Side-chain substitutions in a minibinder against a Weissella HIT family protein

The target is a HIT family protein from Weissella, with the sequence: MTEMPMRVGCFYCEHNAEQDSKMTAITSLSVSTVYLNHDQTYAGRVIVALNWHVDEMFELTDGQRNAFFKDVSIVAQVLMDVFWADKINYGIYGDLVSHLHVHMVPKKKSEAGFGEAFTNNPGSIKVISPAQEAARIEQLRKLLEEAADETF

The starting binder has the sequence: SDEFEITIAELLAMLYELEKKVKNEEDKEKVRELIKAVESGDDDSDEFMYKIRKAMRELGYANR

Folding the sequences together gives this model.
Amino acid sequence: MTEMPMRVGCFYCEHNAEQDSKMTAITSLSVSTVYLNHDQTYAGRVIVALNWHVDEMFELTDGQRNAFFKDVSIVAQVLMDVFWADKINYGIYGDLVSHLHVHMVPKKKSEAGFGEAFTNNPGSIKVISPAQEAARIEQLRKLLEEAADETF
Amino acid sequence: SDEFEITIAELLAMLYELEKKVKNEEDKEKVRELIKAVESGDDDSDEFMYKIRKAMRELGYANR
Repeated sequence: MTEMPMRVGCFYCEHNAEQDSKMTAITSLSVSTVYLNHDQTYAGRVIVALNWHVDEMFELTDGQRNAFFKDVSIVAQVLMDVFWADKINYGIYGDLVSHLHVHMVPKKKSEAGFGEAFTNNPGSIKVISPAQEAARIEQLRKLLEEAADETF
Repeated sequence: SDEFEITIAELLAMLYELEKKVKNEEDKEKVRELIKAVESGDDDSDEFMYKIRKAMRELGYANR
């Protein structure tokens, strides 16, 4: 077995209170964990974070990189179907948090801002109620686990 | 959840477009079953709507 690198001070690695202030775990996939972002300015925004620390995707083997983006693909399909999205937007923004993670935003043509990149740190923050968050997490957990279990 | 109110007419139009695009009769029949389920009006839950959208995607429904 290969040891999985961890970085002291990385909230993805430590699963600490800083992480808990920003996101809530939905479920784990083959090499990643999916989180619901607390800020729902972009409704349905999730984060797919690799389960060990790399700073850049080129540090992954071909097999690891394929497995990570297979996880991303599963999440994208579920988001598209849950939100009836026209597109999924993907953002990998490592400047402030280096641990490889992908922000994912379902978008519809009818919404303002379609055709523009989503903002990583939007100026206004929209927080859904704890009950709405719990319901969304349970919905997405069930569907992600079902999608991951399906064999083609 | 269904955050957008897709009208029944809009959804049926999407499904009729999909029926024309699918090549084989087996897939056309699957689309017709989706049309019947939507037309019945028996189910409009988030779970039902997810299943419809998923089936459309698997049958090749593509964004414009």

All structures and binding outcomes here are computational predictions, and none has been measured.

The first variant carries Glu3→Trp, Arg53→His, Lys54→Thr and Asn63→His. Glu3 grazes the target near Lys108. Arg53 lies against the target's Met80, Asp81 and Trp84, Lys54 forms a salt bridge with its Glu150, and Asn63 hydrogen-bonds to its Asp86 backbone. With these substitutions, predicted affinity falls sharply. No reliable pose emerges, so the new contacts are unknown, although threonine cannot replace the salt bridge.

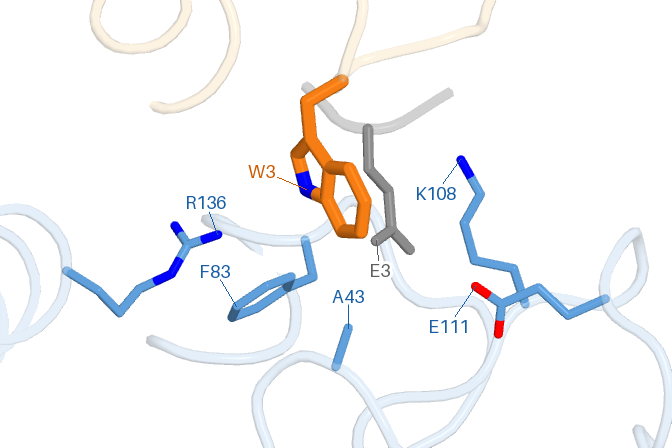
Glu3→Trp overlaid on the earlier pose, with the old side chain gray, the new one orange, and target residues including Phe83, Lys108 and Glu111 blue. The close-ups each come from a single predicted structure, whose polar contacts are dashed; a bond that most other predictions lack is treated as absent in the text.

The second variant combines Tyr50→Gln, Arg53→Lys, Met56→Phe and Asn63→Arg. On the binder's third helix, Tyr50 covers the target's Asp81, Val82 and Leu143, while Met56 meets its Trp84. In predicted binding, this is a long step backward from the running best. The placement is uncertain, but glutamine may be a poor cover for the nonpolar patch.

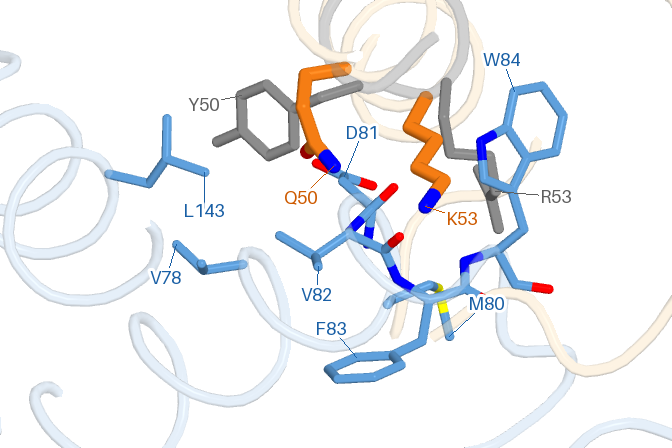
Arg53→Lys and Tyr50→Gln overlaid near target Asp81, Val82, Trp84 and Leu143.

Next come Ser1→Gln, Tyr50→Arg, Asn63→Leu and Arg64→Tyr. Ser1 has no lasting contact, and the terminal Arg64 makes a backbone hydrogen bond with the target's Lys109. Checked in silico, the variant looks like a major downgrade. It docks unconvincingly, perhaps because a charge replaces the ring beside the target's Val82 and Leu143.

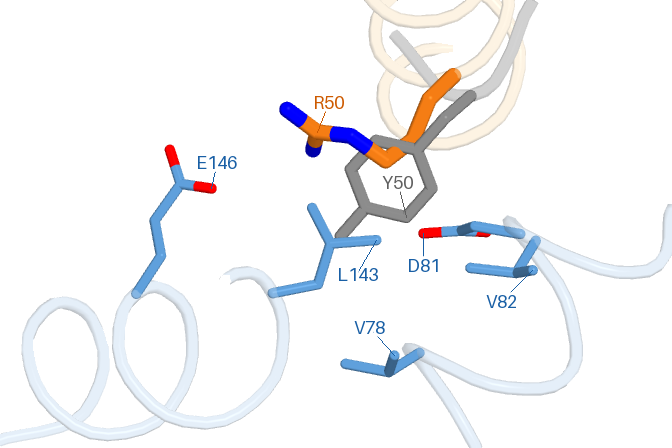
Tyr50→Arg with target Val78, Asp81, Val82 and Leu143.

The fourth variant has Ser1→Asn, Phe4→Glu, Met14→Thr and Tyr50→Asn. Phe4, in the opening loop, rests against the target's Lys108 and Glu111, and Met14, in the first helix, brushes its Trp84. Modelled binding is greatly reduced, with no clear pose. Shortening Tyr50 to a polar amide may again leave the nonpolar patch exposed.

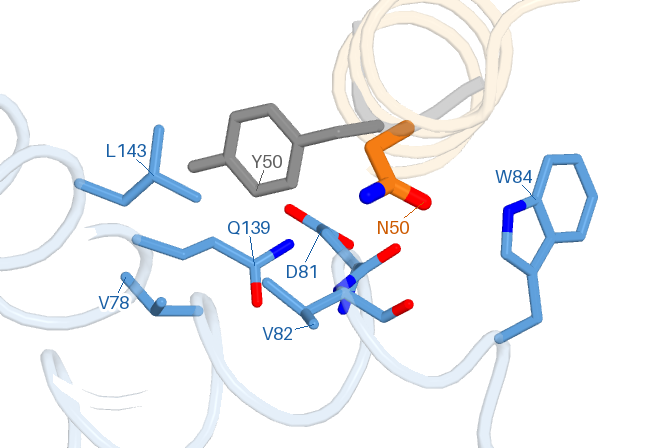
Tyr50→Asn overlaid near target Asp81, Val82 and Leu143.

The fifth introduces Phe4→Tyr, Arg57→Leu, Asn63→Gln and Arg64→Leu. Arg57, on the third helix, hydrogen-bonds to the target's Gln77 and forms a salt bridge with its Asp81. After these changes, affinity is expected to drop steeply. No dependable complex is found, and leucine's inability to pair with a carboxylate is a plausible cause.

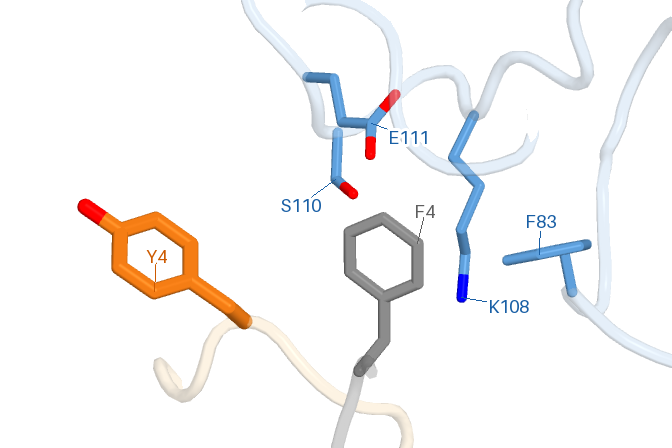
Phe4→Tyr overlaid near target Phe83, Lys108 and Glu111.

The sixth makes Ile52→Met, Lys54→Tyr, Arg57→Tyr and Glu58→Asn. Ile52 contacts the target's Trp84, and Glu58 sits near its like-charged Glu150. For binding, the prediction is a large setback from the running best. The pose is unresolved, and any relief of repulsion may be outweighed by losing the salt bridges of Lys54 and Arg57.

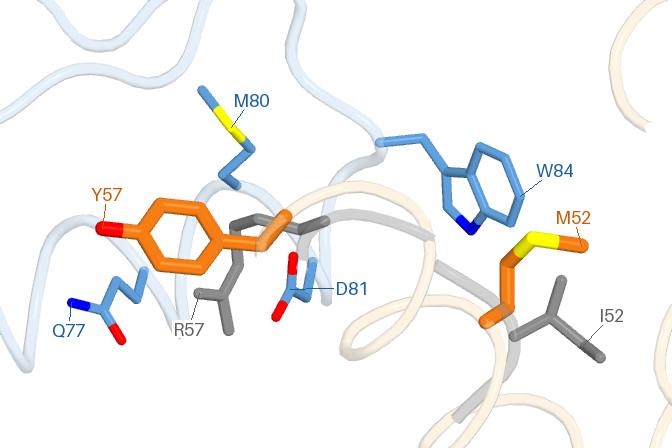
Arg57→Tyr and Ile52→Met overlaid near target Gln77, Asp81 and Trp84.

The seventh uses Ser1→Glu, Arg53→Ile, Arg57→Tyr and Arg64→Trp. Both helical arginines contact the target's Asp81, and Arg53 also hydrogen-bonds to its Ala85 backbone. On computation, this looks like a much weaker binder, without a settled position. Isoleucine and tyrosine probably suit the acidic Asp81 poorly.

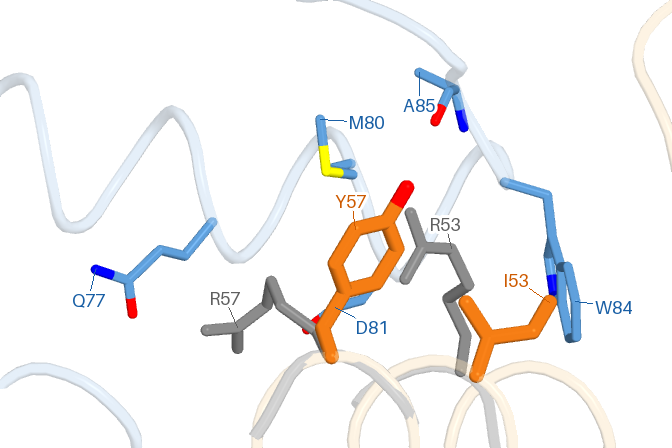
Arg57→Tyr and Arg53→Ile overlaid near target Met80, Asp81 and Trp84.

In the eighth, Ser1→Trp, Lys54→Asn, Arg57→Ser and Glu58→Tyr again alter the charged residues facing the target's Asp81 and Glu150. Predicted binding is much reduced, and the pose is doubtful. Asparagine and serine are polar, but presumably lack the reach and charge these partners need.

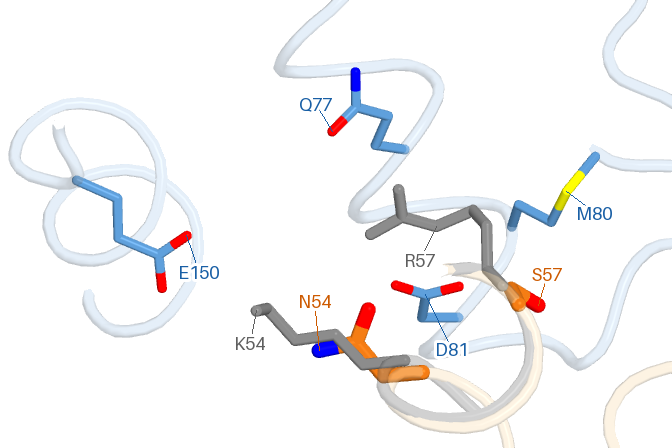
Arg57→Ser and Lys54→Asn overlaid near target Gln77, Asp81 and Glu150.

The ninth brings Glu3→Gln, Leu11→Phe, Tyr50→Leu and Arg53→Gln. Leu11, in the first helix, joins Arg53 around the target's Trp84. With this set, affinity will probably decrease greatly. No trustworthy pose results. Phenylalanine could crowd the tryptophan, or leucine could cover too little of Tyr50's patch.

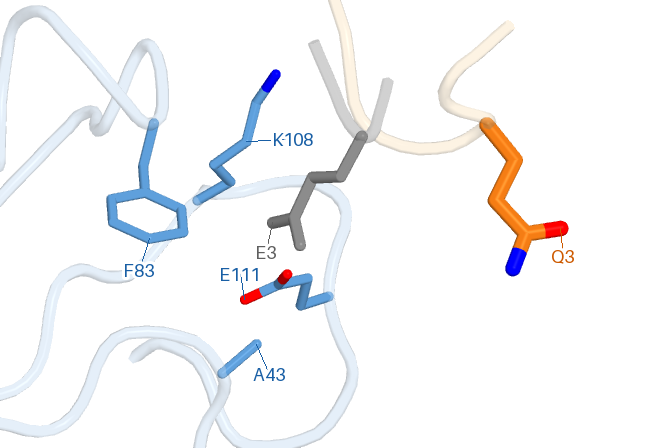
Glu3→Gln overlaid near target Phe83, Lys108 and Glu111.

The tenth combines Leu11→Ile, Tyr50→His, Arg53→Ile and Asn63→Trp, at positions touching the target's Trp84, Val82, Asp81 and Asp86, respectively. In modelled binding, it falls far behind the running best. Its contacts cannot be assigned, though histidine's smaller, more polar ring may be an inadequate substitute for Tyr50.

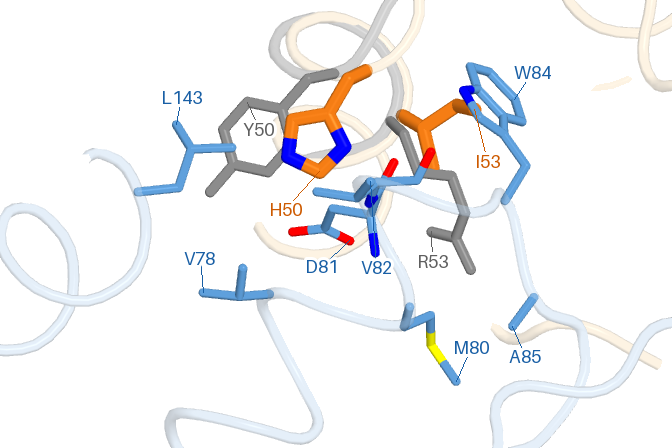
Arg53→Ile and Tyr50→His overlaid near target Asp81, Val82 and Trp84.

The eleventh has Ser1→Thr, Glu3→Leu, Met56→Leu and Arg57→Val, the latter two replacing contacts with the target's Trp84 and Asp81. Evaluated computationally, it appears to be a severe downgrade and has no well-defined pose. Leucine keeps position 56 nonpolar, so the lost Arg57 salt bridge is the more obvious suspect.

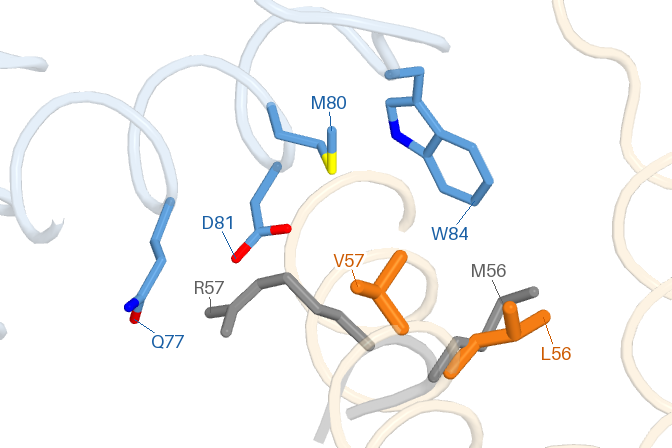
Arg57→Val and Met56→Leu overlaid near target Gln77, Asp81 and Trp84.

The twelfth carries Glu3→Ser, Ile6→Glu, Met49→Ser and Glu58→Tyr. Ile6 and Met49 meet the target's Trp84 from the opening loop and third helix. Expected binding is far lower, with no credible placement. Polar replacements probably weaken the hydrophobic enclosure of the indole ring.

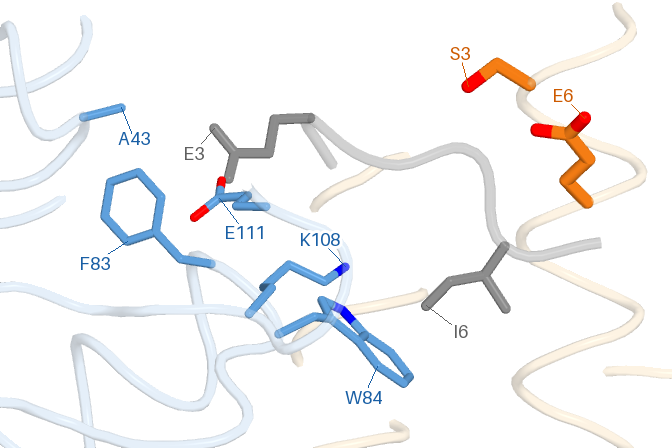
Glu3→Ser and Ile6→Glu overlaid near target Phe83, Trp84 and Lys108.

The thirteenth makes Glu3→Leu, Glu47→Arg, Arg53→Lys and Arg64→Phe. Glu47, on the third helix, only skims the target's Lys142. Given these substitutions, affinity is predicted to decline heavily. The pose is unreliable, and the old contacts offer no clear explanation, although Arg47 might repel that lysine.

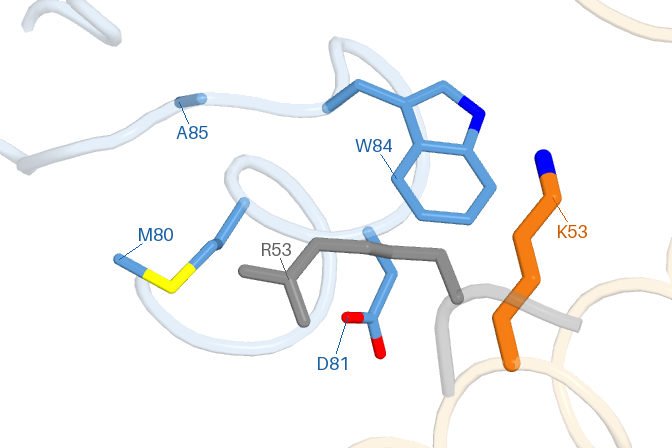
Arg53→Lys with target Met80, Asp81, Trp84 and Ala85.

The fourteenth, also built on the starting binder, has Asp2→Met, Phe4→Gly, Leu11→Ile and Arg53→His. Asp2 has no persistent partner, Phe4 touches the target's Lys108 and Glu111, and the other two flank its Trp84. In predicted binding, this is an improvement over the running best, and all four substitutions are carried forward.

His53 keeps the contacts with the target's Met80, Asp81 and Trp84, and hydrogen-bonds to Asp81 instead of Ala85. Gly4 makes a backbone hydrogen bond with the target's Lys108, Ile11 still meets Trp84, and Met2 remains free. The binder's Met14 settles against Trp84, and Arg57 shifts its packing from Asp81 to Met80 while keeping its salt bridge. Glu58 no longer lies near the target's Glu150, and Asn63 stops leaning on its Asp86. A closer fit around the tryptophan may explain the gain. Both His53 and Ile11 appeared in earlier, poorly scoring combinations, so their effects cannot be judged apart from the accompanying changes.

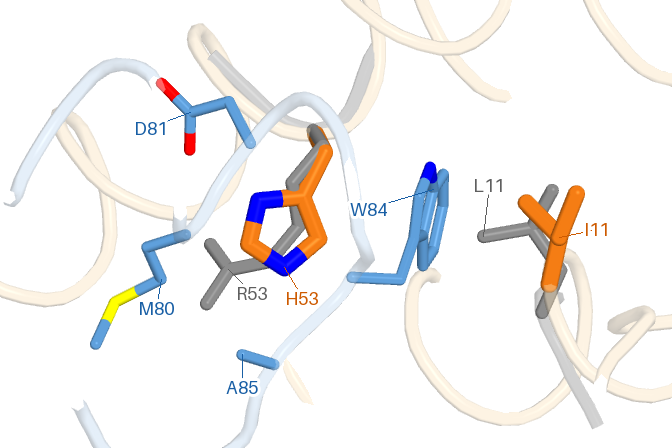
Arg53→His and Leu11→Ile with target Met80, Asp81, Trp84 and Ala85.

To this design the fifteenth variant adds Glu47→Asn, Met49→Ala, Tyr50→Phe and Arg57→Gln. Met49 now touches the target's Trp84 through both packing and a backbone hydrogen bond, Tyr50 also reaches its Val78, and Arg57 pairs with its Asp81. In silico, the result looks like a large downgrade, lacking a firm pose. Phenylalanine preserves the ring, but the lost methionine bulk and arginine charge could each be costly.

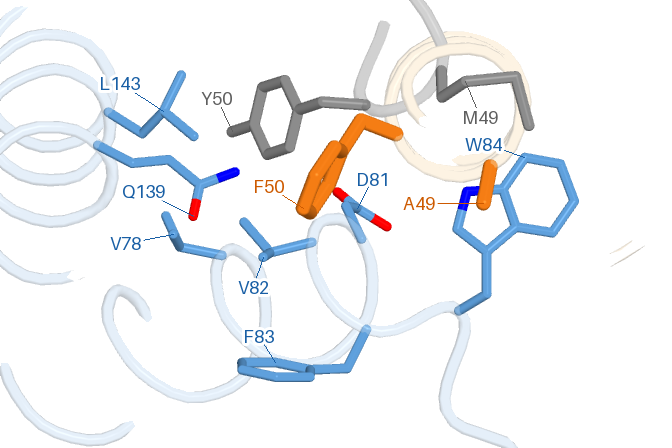
Tyr50→Phe and Met49→Ala overlaid near target Val82, Trp84 and Leu143.

The sixteenth introduces Ile6→Tyr, Glu47→Trp, His53→Gln and Arg57→Trp. Ile6 borders the target's Trp84, while His53 and Arg57 both engage its Asp81. Computed binding is sharply reduced, and the binder cannot be placed with confidence. Disrupting both partners of the aspartate is a likely contributor, as is crowding by the new rings.

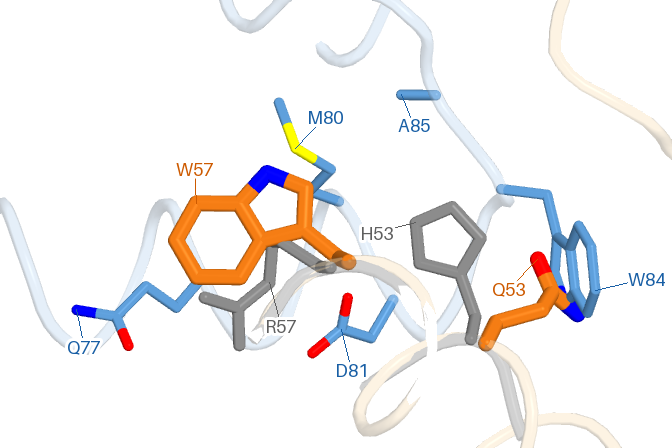
Arg57→Trp and His53→Gln overlaid near target Met80, Asp81 and Trp84.

The seventeenth makes Ile6→Pro, Ile11→Ala, Asp46→Trp and Ile52→Val. The three isoleucines surround the target's Trp84, and Asp46, on the third helix, lightly touches its Gln139. With these substitutions, affinity is predicted to increase greatly, and the variant becomes the running best.

Pro6, Ala11 and Val52 all retain contact with the target's Trp84, and Trp46 lies across its Gln139 and Leu143. Met2 now reaches the target's Ala135, Arg136 and Gln139, although Arg57 loses its hydrogen bond to Gln77. Smaller nonpolar side chains may let the target's tryptophan seat more deeply, while Trp46 and Met2 broaden the interface. No variant separates these contributions.

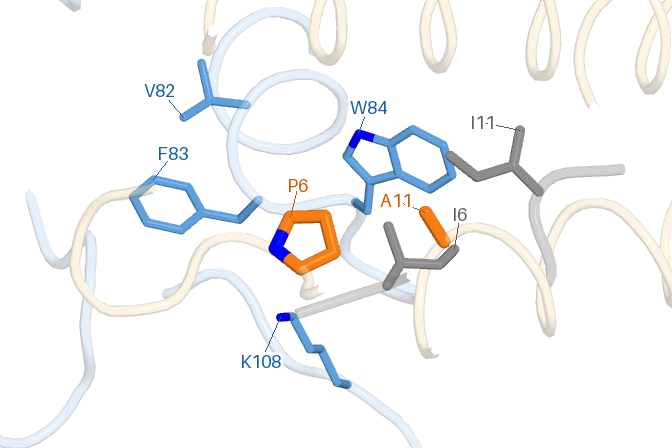
Ile6→Pro and Ile11→Ala with target Val82, Phe83, Trp84 and Lys108.

This design is the best overall, with a confidently modelled interface and predicted binding far above that of the start. Its sequence is: SMEGEPTIAEALAMLYELEKKVKNEEDKEKVRELIKAVESGDDDSWEFMYKVHKAMRELGYANR

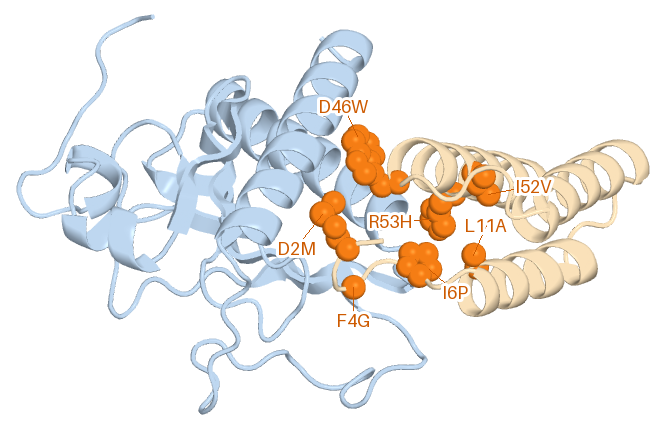
The final complex, with the target pale blue, the binder pale orange, and side chains that differ from the start as orange spheres.

The predictions favor a binder that encloses the target's Trp84 in nonpolar side chains: compact ones at positions 6, 11 and 52, supported by Met14, Leu15, Met49 and Met56. Beside this pocket, they favor His53 and Arg57 for the target's Asp81, and Lys54 for its Glu150. Tyr50 and Trp46 supply broad rings for the surface formed by the target's Val78, Val82, Gln139 and Leu143. The opening loop extends the interface, with Met2 and Gly4 joined by Glu3 and Glu5, which pair with the target's Lys126 and Arg136, respectively.

The predictions disfavor combinations that put acidic or bulky aromatic residues at positions 6 and 11, shrink Met49, replace Tyr50, or remove the positive charge at 54 or 57. Because every variant changes four residues together, these preferences are inferences rather than isolated effects.